Minibinder design against 60S ribosomal protein L27

The binder covers a surface of 60S ribosomal protein L27 (Opisthokonta) formed by short strands, neighbouring loops and the C-terminal tail. In the 86-residue starting design, a four-stranded sheet and its loops lie across this largely hydrophobic patch. Every structure and binding outcome here comes from computation, with no experimental data behind it.

Target sequence: MFSVVLQGRHAGKKVVVIKQQDEGTKEHGFPYVIAAGIERYPLKVTKSMGAKKLARRSKIKPFIKVINYNHLFPTRYALELEGLKGVVSNDTFKEVSQREEAKKAIKKLFEERYQSGKNRWFFTPLRF

Starting binder sequence: GRHHHHGRLRLLFPFRAGDYMMLVFEAEDGDIAVVIIDLNVPDPDDENGPVRGVRVSRREYDRYPRERLTRERKERFMALVLRLLQ

A model of the two together, with the target as the first chain:
């Protein structure tokens, strides 16, 4: 599910919801999502680029975050990345190493989707 | 680096007009950042997709009353925003 963040450090950013937790947990006493977005966007690529240059320009730095459900504007637009659901769990944010491993997995999925040419709007920064 | 090249954003208000939802934010420099969401995107491979962003200068924004705008004034602001997207 595609959403836009309404409040906090990432306000105005595009995110994909990875996991919904409709009931609060001990760590987070509110309904929340785990969402991923893009911290550093990829560069433009063309079909004429060689594989090495294409890979270099396709690099993406993602972010992941626990976000209060009231701080998102949800949309009906699906951004379905195969494998995304399995990259986080309730334990991901308990250790820095687990969060970094989740970010590595998300980075790979984002880069693969970008190189496919699909959903280019998600991989293009909003122009303000 | 900075979010959208304008630092942090603070939501001023949401505004729905027809098939669009507009999220109006204030940037740190005082300018206005509007996120426009098309609630009925027909083509997922459209380059623009369901979401676009536009900058409105503080000066231009201040020409529209800040309070709960009448429907007419909100529609005129929406028209400005959509024109700036082109």
């Amino acid at each position: 599910m595609f959403s836009v963040v309404l409040q906090g450090r990432h306000a105005g950013k595009k995110v994909v919801v990875i996991k919904q937790q409709d009931e609060g947990t001990k760590e987070h006493g509110f309904p929340y999502v785990i969402a991923a977005g893009i911290e550093r966007y990829p560069l433009k690529v063309t079909k004429s680029m060689g594989a090495k240059k294409l890979a270099r320009r396709s690099k993406i730095k993602p972010f992941i975050k626990v976000i209060n459900y009231n701080h998102l504007f949800p949309t009906r637009y699906a951004l379905e990345l195969e494998g995304l659901k399995g990259v986080v769990s309730n334990d991901t944010f308990k250790e820095v190493s687990q969060r970094e491993e989740a970010k590595k997995a998300i980075k790979k999925l984002f880069e693969e989707r970008y190189q496919s040419g699909k959903n280019r709007w998600f991989f293009t920064p909003l122009r303000f | 680096g900075r979010h959208h090249h304008h630092g942090r954003l603070r939501l001023l208000f949401p505004f729905r007009a027809g098939d669009y939802m507009m999220l109006v934010f204030e940037a740190e420099d005082g300018d206005i950042a509007v996120v426009i969401i098309d609630l009925n995107v027909p083509d997922p491979d459209d380059e623009n997709g369901p979401v676009r962003g536009v900058r409105v200068s503080r000066r231009e924004y201040d020409r529209y009353p800040r309070e709960r705008l009448t429907r007419e004034r909100k529609e005129r602001f929406m028209a400005l925003v959509l024109r700036l997207l082109q």

All mutations are in the binder. Each design is built on and compared with the baseline, the best design so far.

1. The interaction between the target and the H4Y, F25L, D43E variant is predicted to be essentially unaffected. Binder Leu25 still covers the target's Ala11 and Gly12 but, unlike Phe25, misses Leu6. Binder Tyr4 finds target Pro125, while position 43 stays uninvolved. Gains and losses may cancel, and the baseline stays.

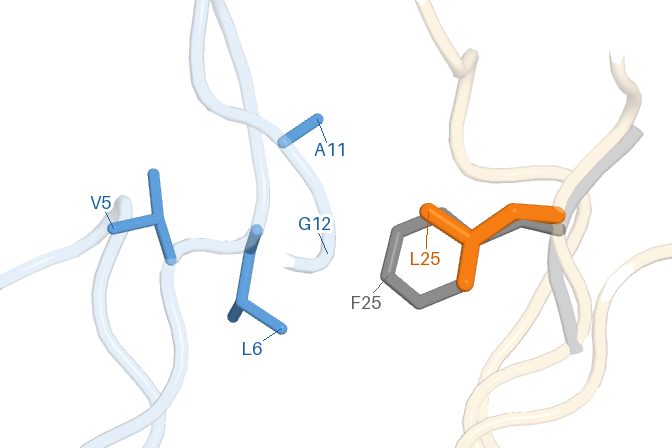
F25L beside target Leu6, Ala11 and Gly12, with the old side chain gray, the new one orange and the target's residues blue. Here and below, any dashes link polar atoms that lie close in one sampled model; only those that persist from model to model count as bonds in the text.

2. Here D45Q and D46N are examined. Predicted binding is about the same. Both binder aspartates only graze the target; Gln45 now hydrogen-bonds to target Asn119, and binder Glu47 forms a salt bridge with target Arg120. Such loop contacts may gain little over contact with water. Neither mutation is kept.

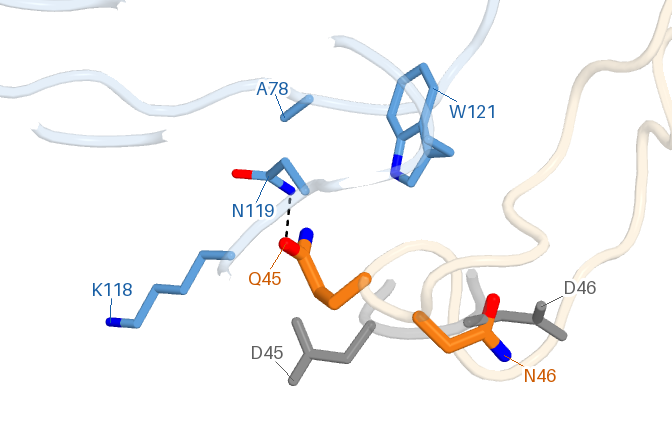
D45Q and D46N with target Lys118, Asn119 and Trp121.

3. Swapping in I37A and G53S is expected to leave binding about as strong. Binder Ser53 settles against the target's Leu126 and Phe128 and hydrogen-bonds to the Arg127 backbone, all of which glycine hardly reaches. The shortened binder residue 37 keeps target Phe73 but loses Val4, possibly offsetting that gain. The baseline stands.

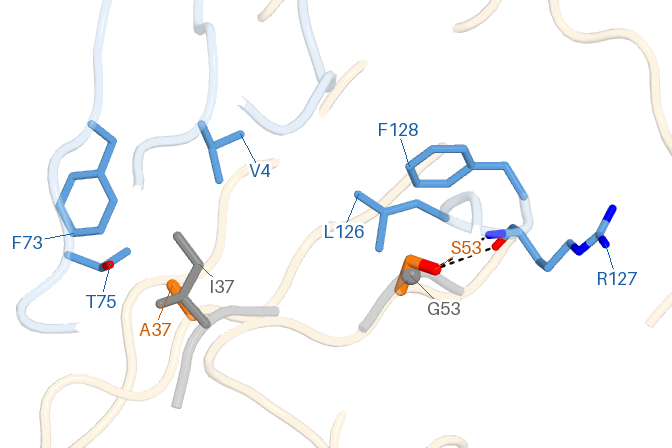
G53S and I37A with target Val4, Phe73, Leu126, Arg127 and Phe128.

4. The target's interaction with the D45Y, D46E variant is computed to be largely unchanged. Binder Tyr45 finds no lasting partner, and Glu46 only brushes the target's Arg120 and Trp121. These positions seem peripheral, and both mutations are dropped.

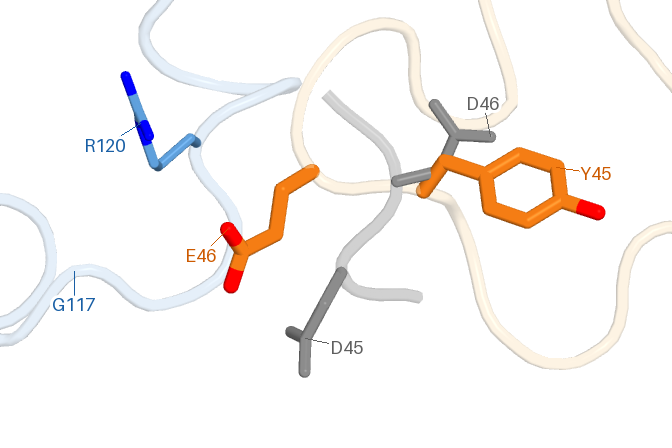
D45Y and D46E with target Gly117 and Arg120, the old binder laid onto the new pose.

5. The next design combines V35I, E47P and G53S. Predicted binding is enhanced. Binder Ile35 trades target Val4 for Gly12 while holding Leu126 and Phe128, and Ser53 again grips the target's tail, including the Arg127 backbone. Binder Pro47 makes no stable contact here. A closer fit along the tail is a plausible cause, though no mutation is isolated. All three enter the baseline.

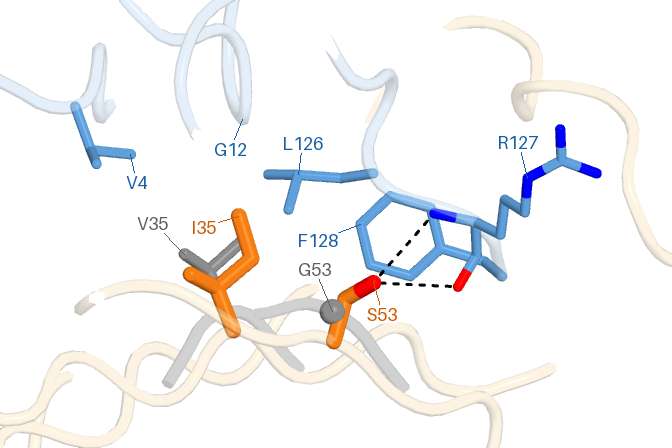
V35I and G53S with target Val4, Gly12, Leu126, Arg127 and Phe128.

6. Introducing M21E and P44S is predicted to make a stronger binder. Binder Met21 touches only target Phe73; Glu21 adds Thr75, a salt bridge with Arg76 and a hydrogen bond to that arginine's backbone. Binder Ser44 gives up proline's contacts with target Tyr77 and Trp121. Meanwhile binder Pro14 and Arg16 replace Ile37 and Leu39 on target Phe73, and Arg16 bonds to the target's Pro74 backbone. Charge pairing probably helps, but the mutations share the credit. Both are carried forward.

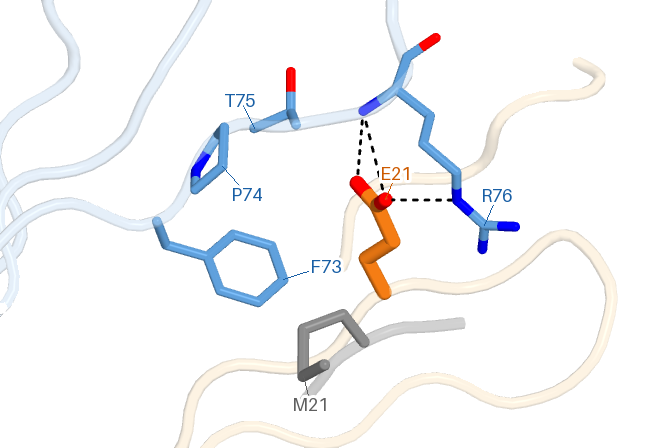
M21E with target Phe73, Pro74, Thr75 and Arg76.

7. The interaction between the target and the R8D, L11V, I37Y variant is predicted to suffer greatly. Binder Asp8 gains a bond to the target's Gly8 backbone, but the shorter Val11 scarcely reaches target Leu6. Binder Tyr37 leaves target Phe2 for Tyr77 and bonds to the Arg76 backbone, which binder Glu21 releases. The large ring may disrupt the arrangement around Glu21. The baseline is retained.

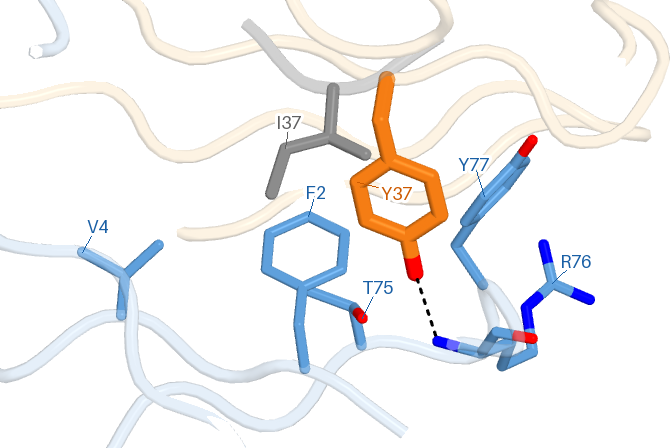
I37Y with target Phe2, Thr75, Arg76 and Tyr77.

8. Here L11F and V41A are examined. Modelled binding is sharply diminished. Binder Phe11 still meets target Leu6, and Ala41 adds a backbone bond to target Arg76 alongside the one to Tyr77. However, binder Pro14 and Arg16 come away from the target's Phe73 and Pro74, suggesting that the sheet sits differently. Neither mutation is kept.

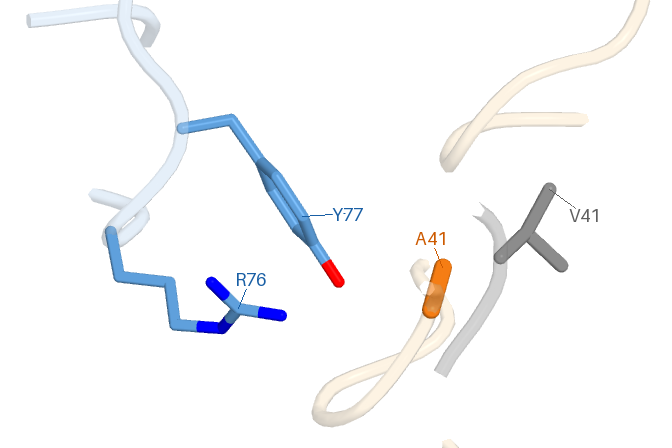
V41A with target Arg76 and Tyr77.

9. Swapping in I35P and R55L is expected to leave a weaker binder. Binder Pro35 retains only target Phe128, losing isoleucine's contacts with Gly12 and Leu126, while Leu55 touches Phe128 as arginine does. Proline lacks a backbone NH and may also distort the strand. The baseline stays.

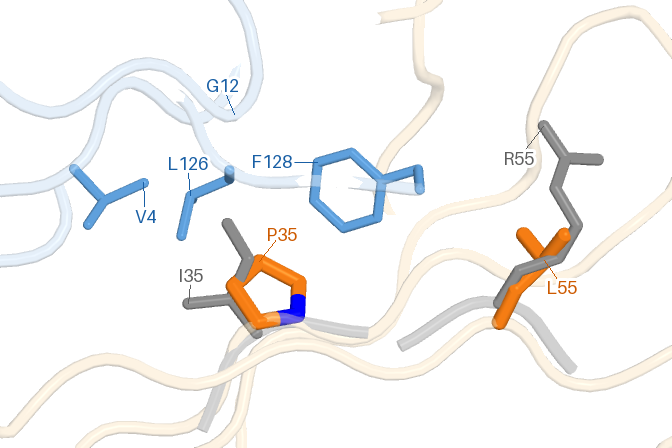
I35P and R55L with target Gly12, Leu126 and Phe128.

10. For the A33M, I37K variant, the interaction with the target is computed to suffer heavily. Binder Met33 reaches only target Phe128, as alanine does. Binder Lys37 loses target Phe2 and merely skims Thr75, and the binder's Pro14 and Arg16 again leave target Phe73. A positive charge probably suits this hydrophobic spot near target Arg76 poorly. Both mutations are discarded.

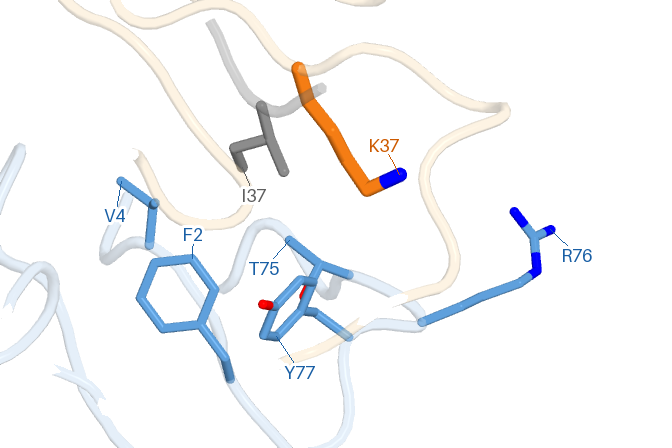
I37K with target Phe2, Thr75, Arg76 and Tyr77.

11. This design tests P50M and R55W. Predicted binding is diminished. Binder Met50 adds target Phe2 to proline's contacts with Tyr77 and Trp121, and Trp55 adds a bond to the target's Arg127 backbone. Yet binder Val41 and Asp43 lose their bonds to target Tyr77, and Asp43 its bond to Asn119. Rigid Pro50 may help hold that loop in shape. The baseline stands.

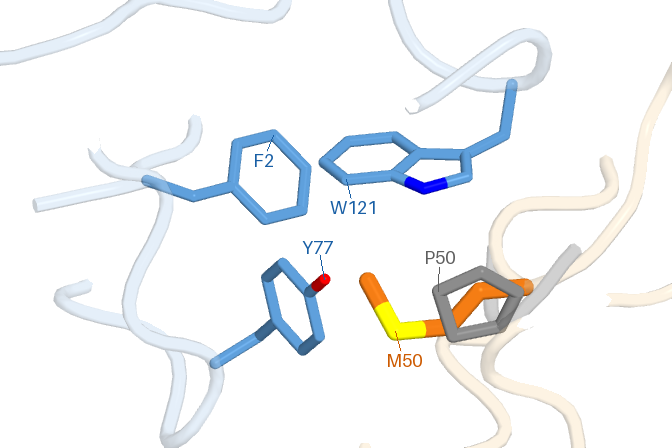
P50M with target Phe2, Tyr77 and Trp121.

12. Introducing E21M and V41P is expected to weaken binding. Back at methionine, binder residue 21 keeps only target Phe73 and loses its hold on Thr75 and Arg76. Binder Pro41 rests against target Tyr77 but loses valine's backbone hydrogen bond, which proline could not donate. This largely reverses the contact changes of design 6 and is not kept.

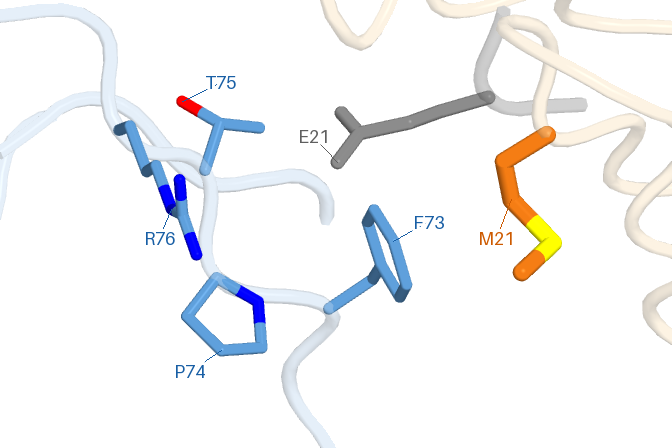
E21M with target Phe73, Pro74, Thr75 and Arg76.

13. The target's interaction with the R16D, E21I, L23M variant is predicted to suffer. Binder Asp16 turns a like-charge approach to target Arg76 into a salt bridge, but loses Phe73 and Pro74. Binder Ile21 cannot make glutamate's bonds to Arg76, while Met23 keeps leucine's partners, target Val4, Leu6 and Phe73. The relocated salt bridge apparently fails to compensate, and the baseline stays.

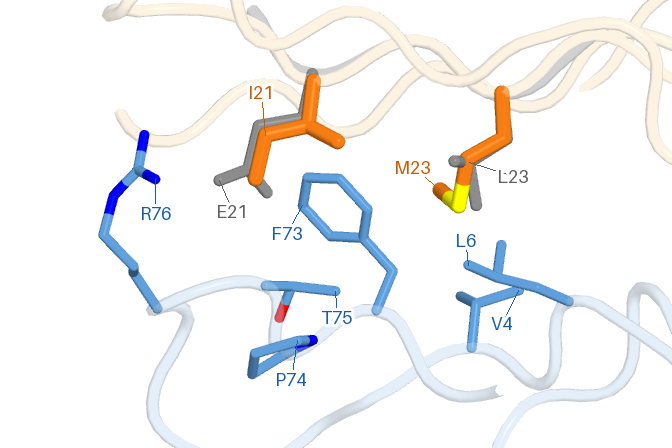
E21I and L23M with target Val4, Leu6, Phe73, Thr75 and Arg76.

14. Here R8K and L39W are examined. Computed binding is reduced. Binder Lys8 moves closer to target Gly8, and Trp39 adds target Thr75 to leucine's contacts with Arg76 and Tyr77. These contacts do not explain the decline. Both mutations are dropped.

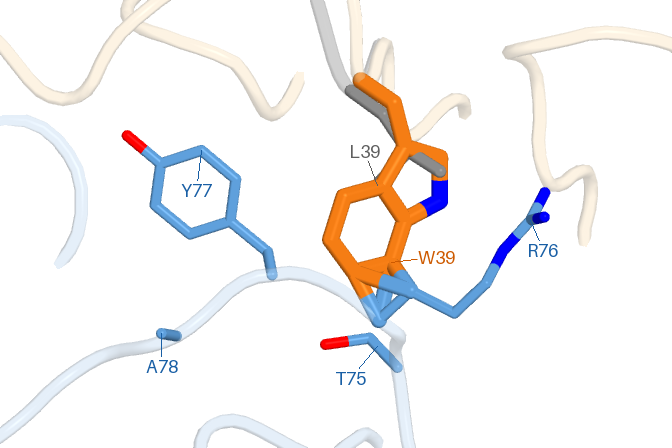
L39W with target Thr75, Arg76 and Tyr77.

15. Swapping in G18Q, V41L and D43L is predicted to leave a weaker binder. Binder positions 18 and 41 lose their backbone bonds to target Arg76 and Tyr77, respectively. Binder Leu43 leans on Tyr77 but forfeits aspartate's hydrogen bonds to the target's Tyr77, Asn119 and Trp121. Hydrophobic contact seems a poor substitute for this polar network. The baseline is retained.

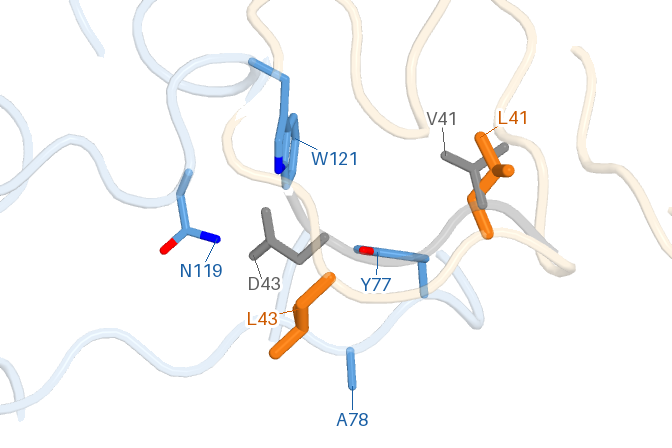
D43L and V41L with target Tyr77, Asn119 and Trp121.

16. The interaction between the target and the H3Y, H6V variant is modelled as roughly unaffected. Binder Tyr3 loses histidine's hydrogen bond to target Arg127, though binder His4 moves against that residue, and Val6 still touches target Phe128. The binder's N-terminus appears adaptable. Neither mutation is kept.

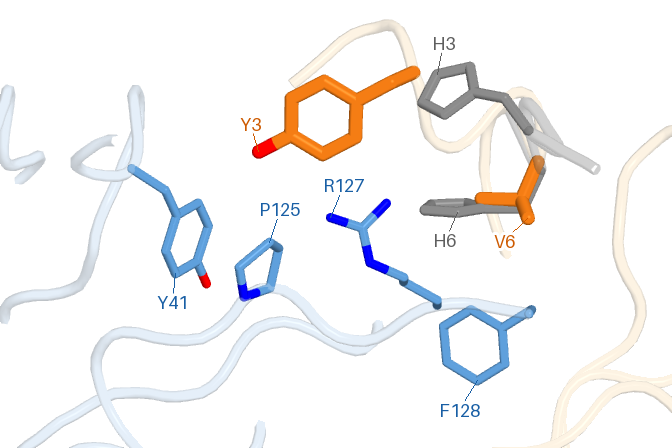
H3Y and H6V with target Pro125, Arg127 and Phe128, the old binder laid onto the new pose.

17. The next design pairs V34N with V51F. Predicted binding is greatly diminished. Binder residue 34 only grazes target Phe128 in either form. Binder Phe51 keeps the target's Phe2 and Trp121 but loses Leu126, and binder Pro14 and Arg16 leave target Phe73. The ring may be too bulky, or asparagine may destabilize its strand. The baseline stays.

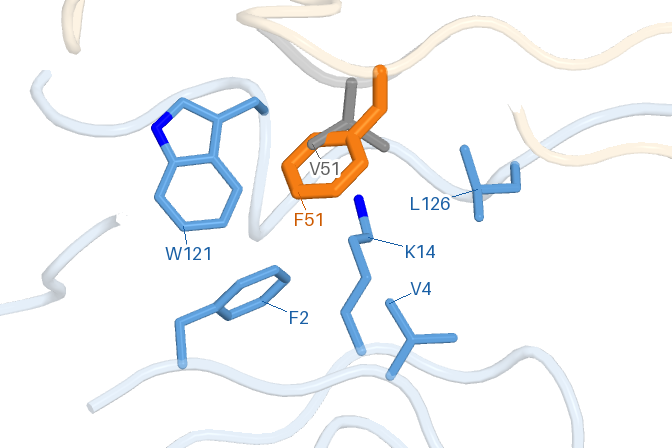
V51F with target Phe2, Trp121 and Leu126.

18. Introducing V41T and P42I is expected to leave an about equally good binder. Binder Thr41 preserves the backbone bond to target Tyr77, perhaps because it is branched and sized like valine. Binder Ile42, like proline, hardly meets Tyr77. The baseline is unchanged.

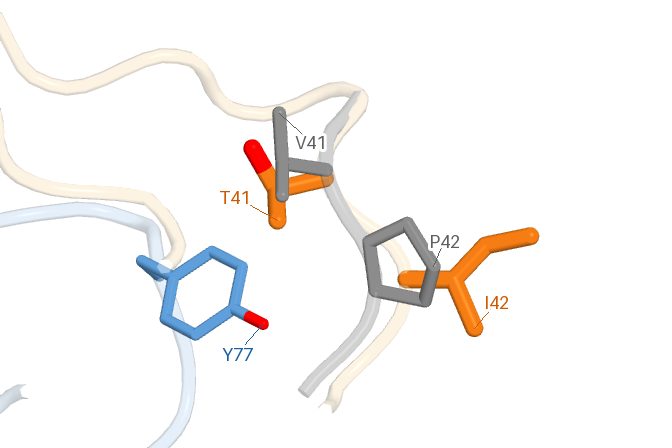
V41T and P42I with target Tyr77.

Design 6 is the best overall, carrying M21E, V35I, P44S, E47P and G53S. Its interface is confidently predicted, and it is expected to bind better than the starting design.

Final binder sequence: GRHHHHGRLRLLFPFRAGDYEMLVFEAEDGDIAVIIIDLNVPDSDDPNGPVRSVRVSRREYDRYPRERLTRERKERFMALVLRLLQ

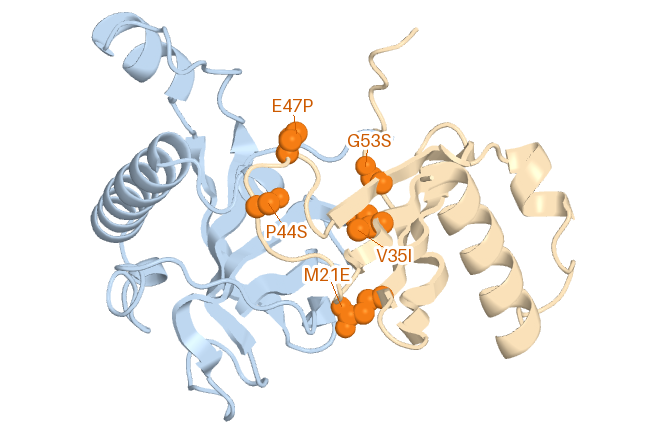
The whole final complex, with the target pale blue, the binder pale orange and side chains that differ from the start as orange spheres.

The predictions favor a close-fitting hydrophobic core, although mutations always come in groups, so single-position preferences are inferences. Binder Leu11, Leu23 and Phe25 cover the target's Leu6 region, and Ile37, Pro50 and Val51 meet its Phe2 and Trp121 region. Binder Ile35 and a small hydrogen-bonding Ser53 hold the tail at target Leu126 to Phe128, with Arg55 alongside.

Around target Phe73 to Tyr77, the predictions favor an acid at binder position 21 facing Arg76, with binder Pro14 and Arg16 against Phe73. They also favor binder Gly18, valine or threonine at 41, and Asp43 bonding to target Tyr77, Asn119 and Trp121. Binder positions 3, 4, 6, 42, 45 and 46 appear tolerant.

The changes to avoid, going by these predictions, are tyrosine or lysine at binder position 37, phenylalanine at 51, resizing Leu11, proline at 35 or 41, and hydrophobic replacements for Glu21 or Asp43. Added contacts are not enough when existing ones are displaced: every large predicted loss includes binder Arg16 leaving target Phe73.